Nanobody design against the Paenibacillus peptidase ImmA

The target is ImmA, a Zn-dependent peptidase of the M78 family from Paenibacillus, possibly just one domain of it. All structures and binding effects here come from computation, not measurement.

Target sequence: MQTIVDKLIRKYRTFCPFQIAKGLGIKIIFEDLGESTKGIFYTKFRQKYIVINNQLSHEWQRLICAHELGHNILHAGTNRFFIDDHTFLISGKYERQANIFAVMLLTSIGTIEQGESISSYFSRIEVPKEMVIYYKGAFN

Starting nanobody: EVQLVESGGGVVQPGGSLRLSCVASRIDFSRKGMAWYRQTPGNQRDWLATILSRGGTFYADSVKGRFTVSRDNAKNTVYLQMNSLRPEDTALYYCRDDRFDYWGQGTLVTVSS

Folding the sequences together gives this model.
């Protein structure tokens, strides 16, 4: 998985998930998705879309974009994904893989400093601290 | 909808310094990350530095220790202080909100001996 993330960063010369999605030809849309849905990935007529809930904070929007990129890269045979409060709790293999992908991508911009906790690092890179459970140790 | 204007480029000797500015309009600047990129002819734009909404900074290895990104949210402005400039730093420099797909005109930096 990290090899895939590293290839994307090198190819598109950025750590930004929005820029990577655009480089892959994915259309990003911000809409009000209500209180429980964070984002949607789908394919329609061979065009790929990421729809992000415009009610989310900027750090959550960035995470959702990275998460839906994970579905595009890892789960290409599936036409539709969405995130709500239920799927955030690691309710399946595909959602866990997408979360691990998202955290790998977003944490690659920097490194943990000496004496810094994972939670403090996530705060410094503006990744929701709820996602620390997917950092590196999720593979061990 | 978002407008980004880069400035501060120019011609400088090797070892010299420049400070680039990027003024953003029609954006909630205080809640957004900003990044600097550069481009040489025939190449893709390369990421150089990011400053996040709460002030965290990150740099590409090629500029770490020489370049410093900073922001002034009251002025909707992000800065790139470039020190110890080398001929390899000659490029068109762009700033960008990491969520939008706009590229401005850029500001040209030329480092010539």
């Amino acid at each position: 998985m990290q090899t895939i993330v590293d290839k994307l960063i090198r190819k598109y010369r950025t750590f930004c998930p929005f820029q990577i999605a655009k480089g892959l030809g994915i259309k990003i849309i911000f809409e009000d998705l209500g209180e429980s849905t964070k984002g949607i990935f789908y394919t329609k007529f061979r065009q790929k879309y990421i729809v992000i809930n415009n009610q989310l904070s900027h750090e959550w929007q960035r995470l959702i974009c990275a998460h839906e990129l994970g579905h595009n890269i890892l789960h290409a045979g599936t036409n539709r994904f969405f995130i709500d409060d239920h799927t955030f709790l690691i309710s399946g293999k595909y959602e866990r893989q997408a979360n691990i992908f998202a955290v790998m991508l977003l944490t690659s911009i920097g490194t943990i400093e000496q004496g810094e906790s994972i939670s403090s690092y996530f705060s410094r890179i503006e990744v929701p601290k709820e996602m620390v459970i997917y950092y590196k140790g999720a593979f061990n | 909808e978002v407008q980004l204007v880069e400035s501060g480029g120019g011609v400088v000797q090797p070892g010299g310094s420049l400070r680039l500015s990027c003024v953003a309009s029609r954006i909630d600047f205080s809640r957004k990350g900003m990044a600097w990129y550069r481009q040489t002819p025939g190449n893709q734009r390369d990421w150089l530095a990011t400053i996040l909404s709460r002030g965290g900074t990150f740099y590409a290895d090629s500029v770490k220790g020489r370049f410093t990104v900073s922001r002034d949210n009251a002025k909707n402005t992000v800065y790139l202080q470039m020190n110890s400039l080398r001929p390899e730093d000659t490029a068109l420099y762009y700033c960008r909100d990491d969520r939008f797909d706009y590229w401005g005109q850029g500001t040209l930096v030329t480092v010539s001996s």

Numbering is sequential along each chain rather than by an antibody scheme, and changes always refer to the binder. The site spans target loop residues R13, T14, F15, I109, G110 and E126, and helical residues including F18, K22, H58, E59 and R62. The binder's framework meets target R13 and T14, its CDR2 covers target I109 and E126, and its CDR3 faces target F18 and K22.

1. The first candidate makes D98F and D101Y in CDR3, and its predicted binding falls far below that of the starting design, our running best. No reliable pose emerges. Binder D98 only grazes the target, but D101 forms a salt bridge with target K22 that tyrosine cannot replace, which may contribute.

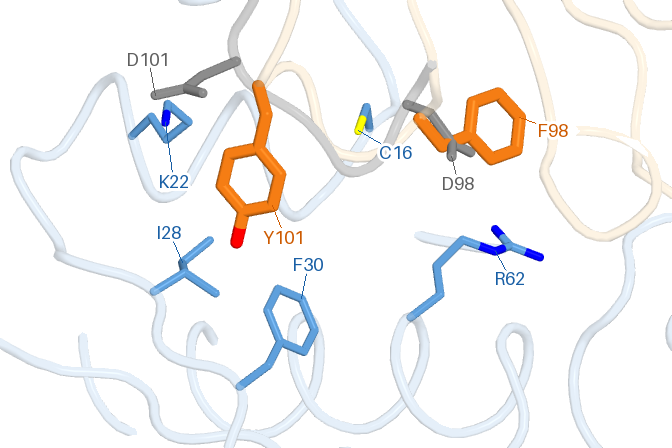
D98F and D101Y laid onto the starting pose near target C16, K22 and R62, with old side chains gray, new ones orange and target residues blue. These views use one predicted model apiece and draw its polar contacts as dashes; the description keeps to bonds found in a majority of the models.

2. Together, L52H, R54G and F58W in CDR2 are predicted to be very harmful to binding. The complex cannot be modelled with confidence. Binder L52 and F58 normally pack against target I125 and its surroundings, while R54 pairs with target E59. Altered packing, the lost charge or both could be responsible.

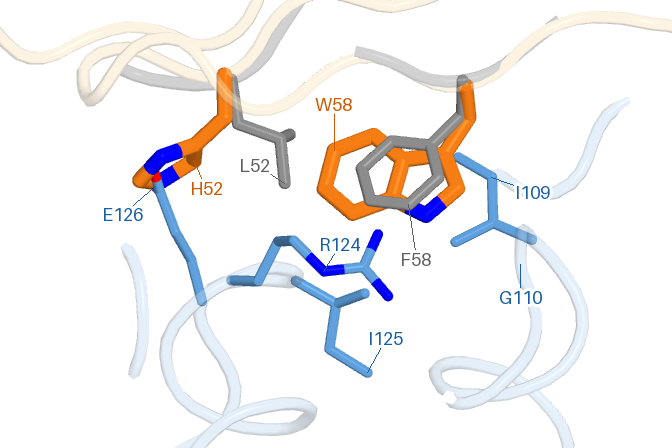
F58W and L52H laid onto the starting pose beside target I109, I125 and E126.

3. Carrying T50V and F58L in CDR2 and D98L in CDR3, the binder is expected to attach far less firmly. Its placement is uncertain. In the running best, binder T50 and F58 both rest on target I109. This candidate removes a hydroxyl, an aromatic ring and an acid at once, so the cause stays open.

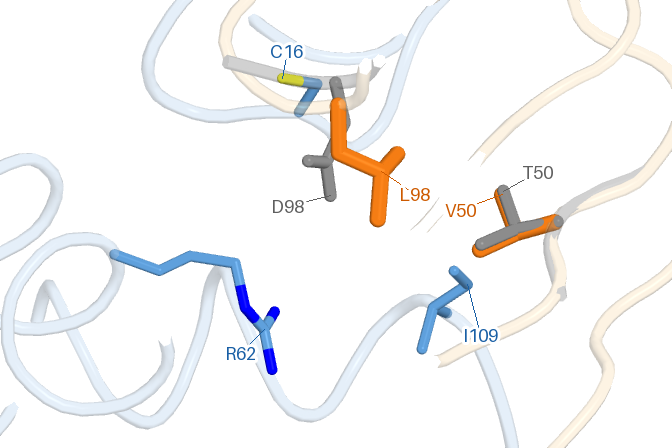
D98L and T50V laid onto the starting pose near target C16, R62 and I109.

4. The short version for D101R in CDR3: likely worse binding. No dependable pose is found. The change puts a positive charge where aspartate pairs with target K22, plausibly turning attraction into repulsion.

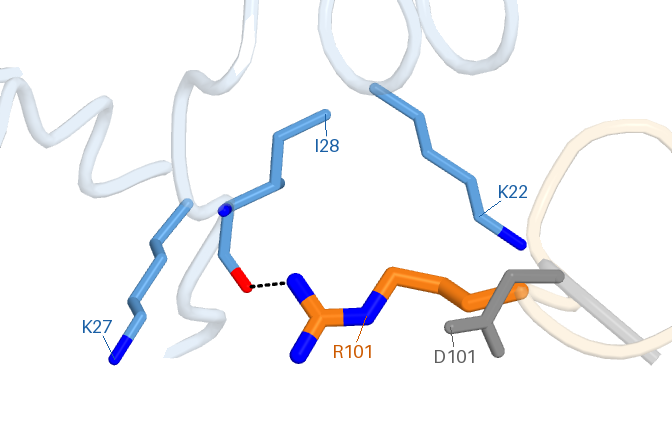
D101R with target K22, K27 and I28.

5. The R99D candidate parallels the running best in predicted binding and is not kept. In CDR3, binder R99 packs against target F18 and H58 and hydrogen-bonds to the latter's backbone, but sits near the like charge of target R62. Aspartate merely brushes target F18 and Q19. Relief from repulsion may offset the lost contacts.

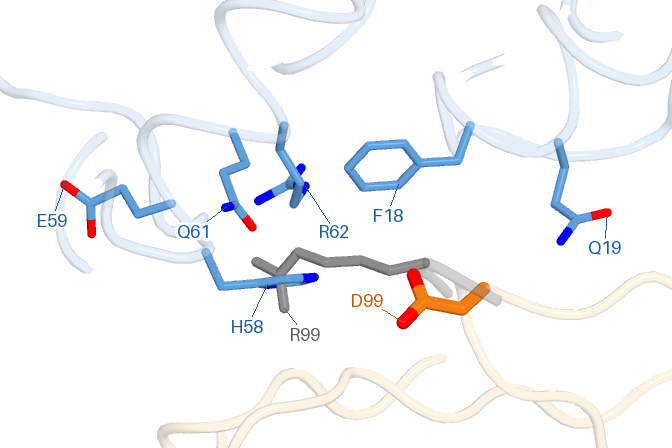
R99D among target F18, Q19, H58 and R62.

6. For modelled binding, D98P with D101P in CDR3 is severely damaging. The pose is unresolved. The salt bridge to target K22 is again impossible, and the prolines may also distort the loop by restricting its backbone.

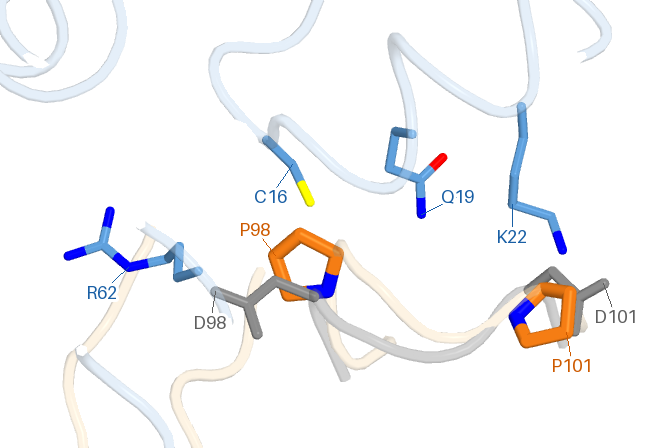
D98P and D101P laid onto the starting pose near target C16, K22 and R62.

7. With R99V, the binder is predicted to hold on more firmly, and this becomes the running best. Valine gives up arginine's contacts with target H58, keeps target F18 and adds target F30. Since aspartate also removes the positive charge without a net gain, nonpolar packing against these rings probably matters.

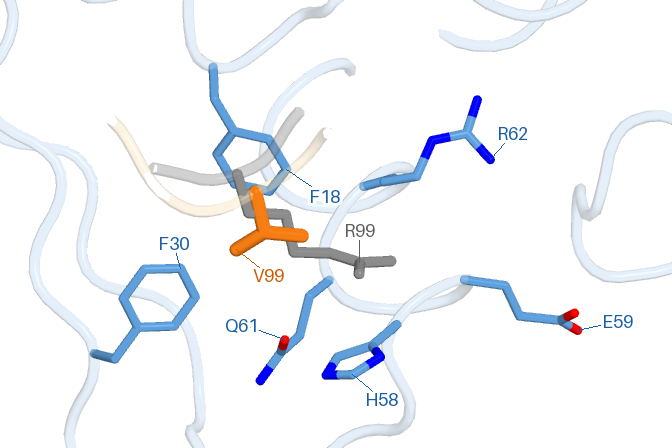
R99V with target F18, F30, H58 and R62.

8. For S53I in CDR2 with R96F in CDR3, the forecast is little change in binding, so neither is kept. Binder I53 loses serine's side-chain hydrogen bond to target E126, retains the backbone one and picks up packing on target H58. Binder F96 leans on target Q19 as arginine does. The trades may cancel.

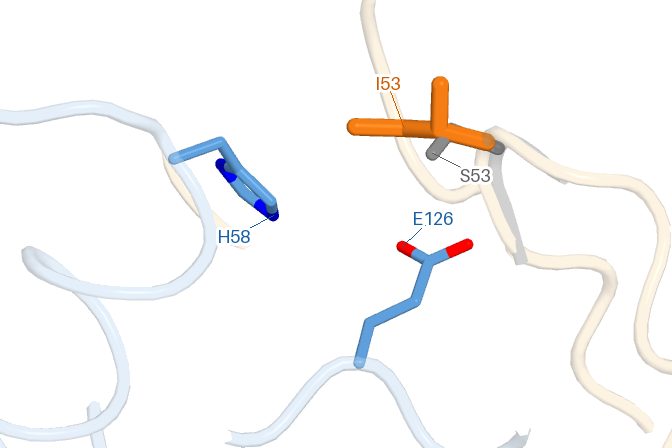
S53I with target H58 and E126.

9. The candidate with R31K in CDR1 and D98G in CDR3 greatly underperforms the running best in predicted binding. Either residue at binder position 31 scarcely reaches target H58. Binder D98, however, now forms a salt bridge with target R62, which glycine forfeits. That loss, perhaps with a looser loop, is the likelier cause.

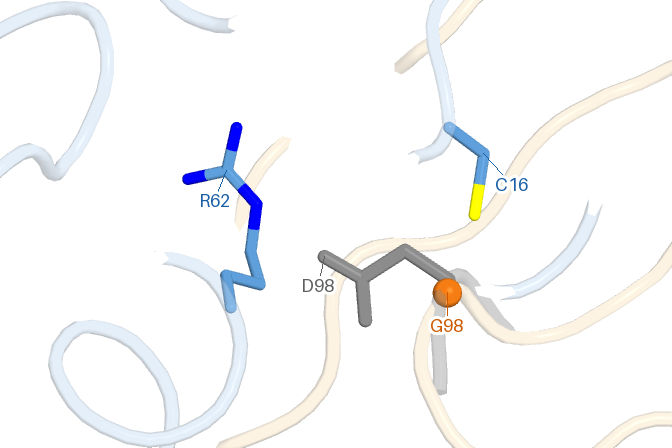
D98G near target C16 and R62.

10. Combining S53R, R54H and F58I in CDR2 is computed to do great harm to binding. No convincing complex results. The changes remove binder S53's hydroxyl from target E126, R54's full charge from target E59, and F58's ring from target I109 and I125. Their effects cannot be separated.

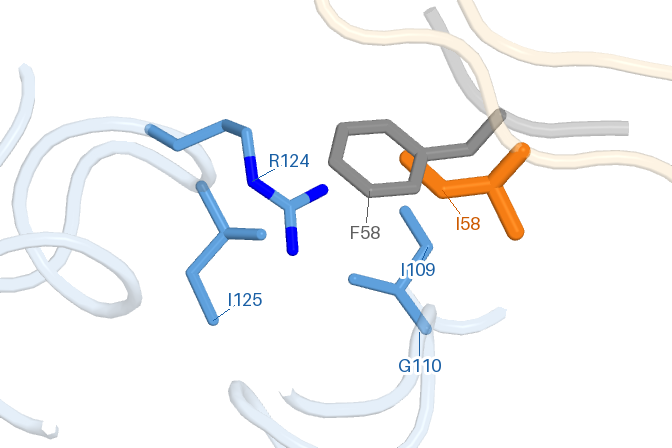
F58I beside target I109, G110, R124 and I125.

11. Given G33N in CDR1 and L52F in CDR2, the binder should attach far more firmly by prediction, making this the running best. Binder F52 keeps leucine's contacts with target I125 and E126 and extends to target R62 and I109. Binder N33 makes only glancing contact, where glycine makes nothing steady. Nearby, binder R54 gains a salt bridge with target E126, and F58 reaches target Y121. Fuller packing by the new ring is a plausible explanation, though neither change is tested alone.

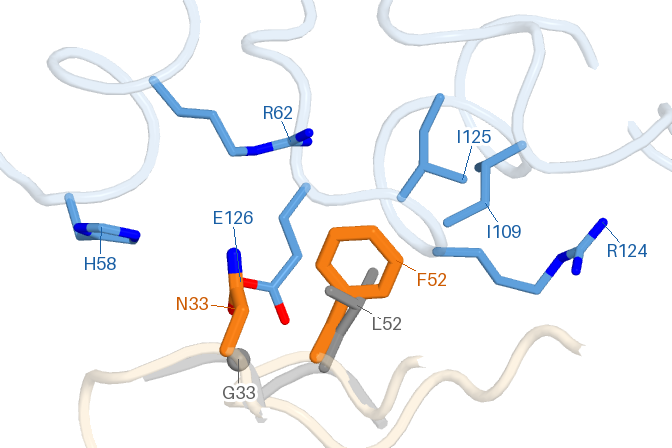
L52F and G33N among target H58, R62, I109, I125 and E126.

12. In brief, G55E in CDR2 with V99I in CDR3 likely weakens binding. Binder I99 keeps target F18 and F30 and adds target H58. Position 55 remains at the edge of target E126, but binder R54 loses its salt bridge to that residue. The added acid may disturb this pairing.

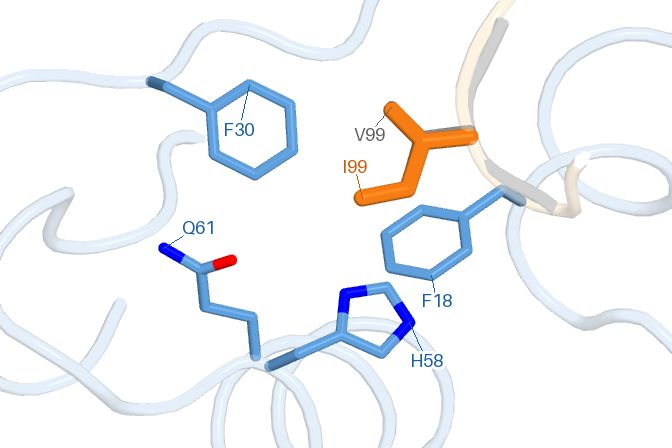
V99I with target F18, F30, H58 and Q61.

13. The candidate with G56S in CDR2 and D97E and F100L in CDR3 outperforms the running best in modelled binding and replaces it. Binder S56 packs on target R124 and hydrogen-bonds to its backbone, where glycine hardly makes contact. The backbone of binder L100 bonds to target K22, while E97 only skims target H58. The new hydrogen bonds may explain the gain, but the credit stays with the group.

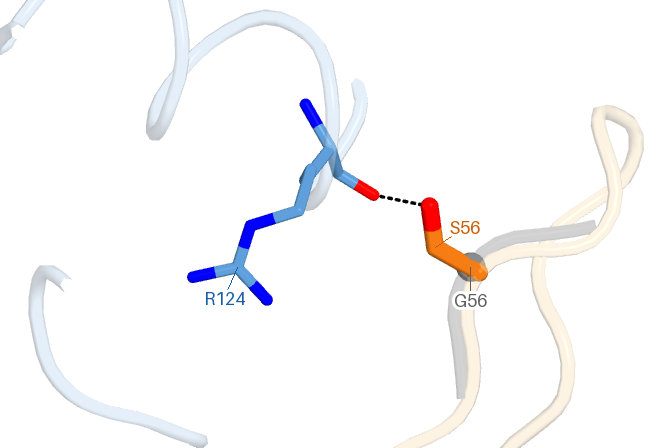
G56S beside target R124.

14. For predicted binding, S53K in CDR2 with D98E in CDR3 is inconsequential, and the running best stands. Binder K53 trades hydrogen bonds to target E126 for salt bridges with target E59 and E126. Binder E98 keeps the hydrogen bond that D98 now makes to target H58 and pairs with target R62. Meanwhile, binder R54 loses its bond to the backbone of target S123. Extra charge pairs bring no evident net benefit.

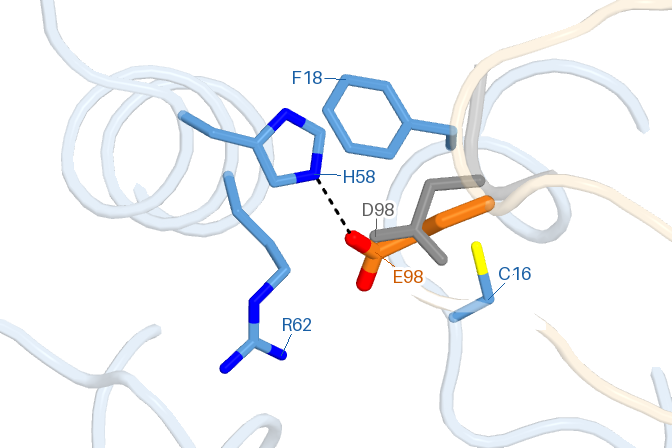
D98E among target C16, F18, H58 and R62.

15. Carrying S56W in CDR2 and V99F in CDR3, the binder is expected to attach less firmly. Binder W56 still packs on target R124 but lacks serine's hydrogen bond. Binder F99 spreads onto target H58 and Q61, yet its backbone bond to target K22 disappears, as does binder D98's bond to target H58. The added bulk may displace these polar contacts.

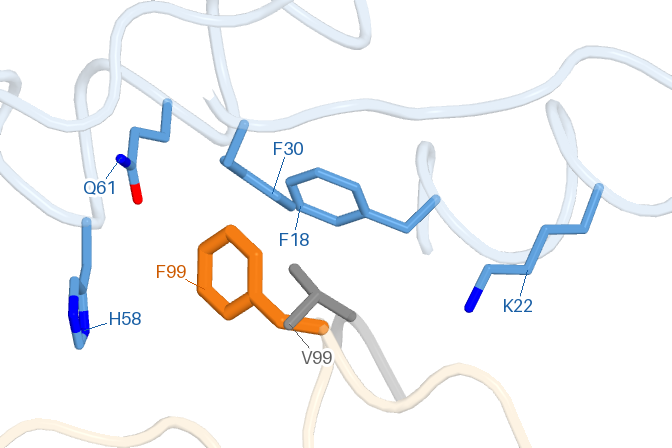
V99F with target F18, K22, F30, H58 and Q61.

16. The short version for R31E in CDR1: likely no change in binding, and it is not adopted. Both side chains lie at the fringe of target H58, which may explain why charge reversal is tolerated. Binder D98 loses some packing without apparent cost.

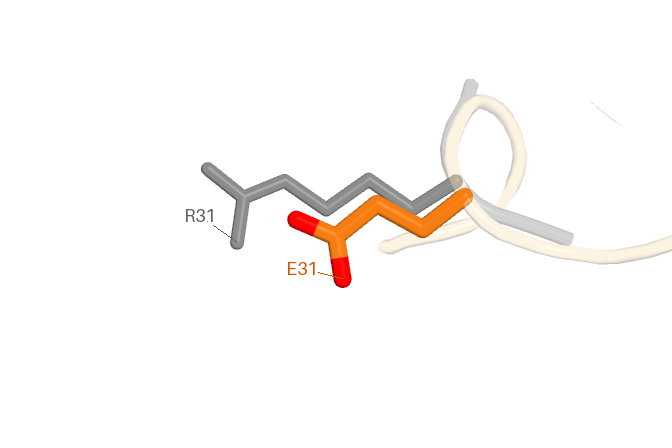
R31E, with no target residue close enough to be drawn.

17. The candidate with F58L in CDR2 and D98Y in CDR3 trails the running best by a wide margin in predicted binding. It yields no trustworthy pose. Leucine may cover target I109 and I125 less well than phenylalanine, and tyrosine may not fit where aspartate nestles against target C16, F18 and H58.

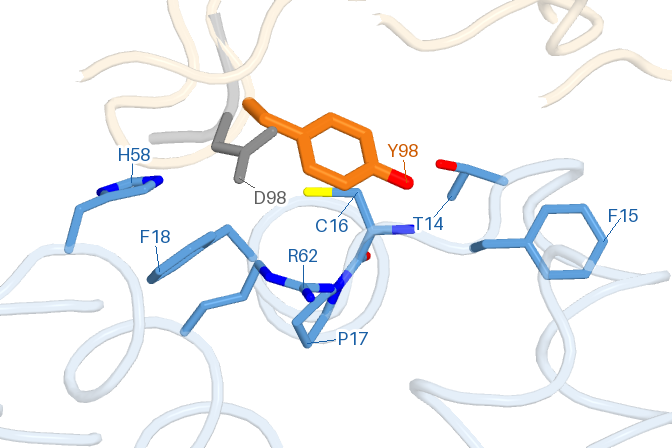
D98Y laid onto the running best's pose near target C16, F18, H58 and R62.

The overall best is candidate 13, carrying G33N, L52F, G56S, D97E, R99V and F100L. Its interface is confidently modelled, and its predicted binding is far better than the starting design's.

Final sequence: EVQLVESGGGVVQPGGSLRLSCVASRIDFSRKNMAWYRQTPGNQRDWLATIFSRGSTFYADSVKGRFTVSRDNAKNTVYLQMNSLRPEDTALYYCREDVLDYWGQGTLVTVSS

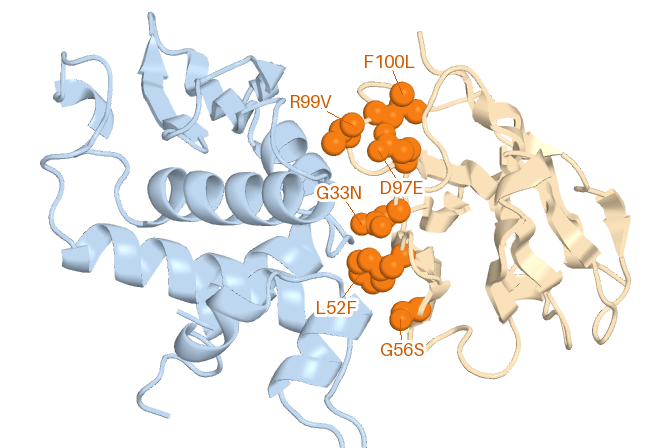
The final complex, with the target pale blue, the binder pale orange and side chains that differ from the start as orange spheres.

The predictions favor a CDR2 with phenylalanines at binder positions 52 and 58 over target I109 and I125, arginine at 54 between target E59 and E126, and a small hydrogen-bonding residue at 56 beside target R124. In CDR3, they favor an acid at 98 near target H58 and R62, compact nonpolar valine at 99 against target F18 and F30, and aspartate at 101 for target K22. Framework residues Y37, D46 and W47 hold target R13 to F15, but are never varied.

The predictions argue against a positive charge at binder position 101. They also disfavor replacing binder R54 or F58, removing the acid at 98, or enlarging 99, although that evidence comes from combined changes. Binder positions 31, 53 and 96 appear more tolerant.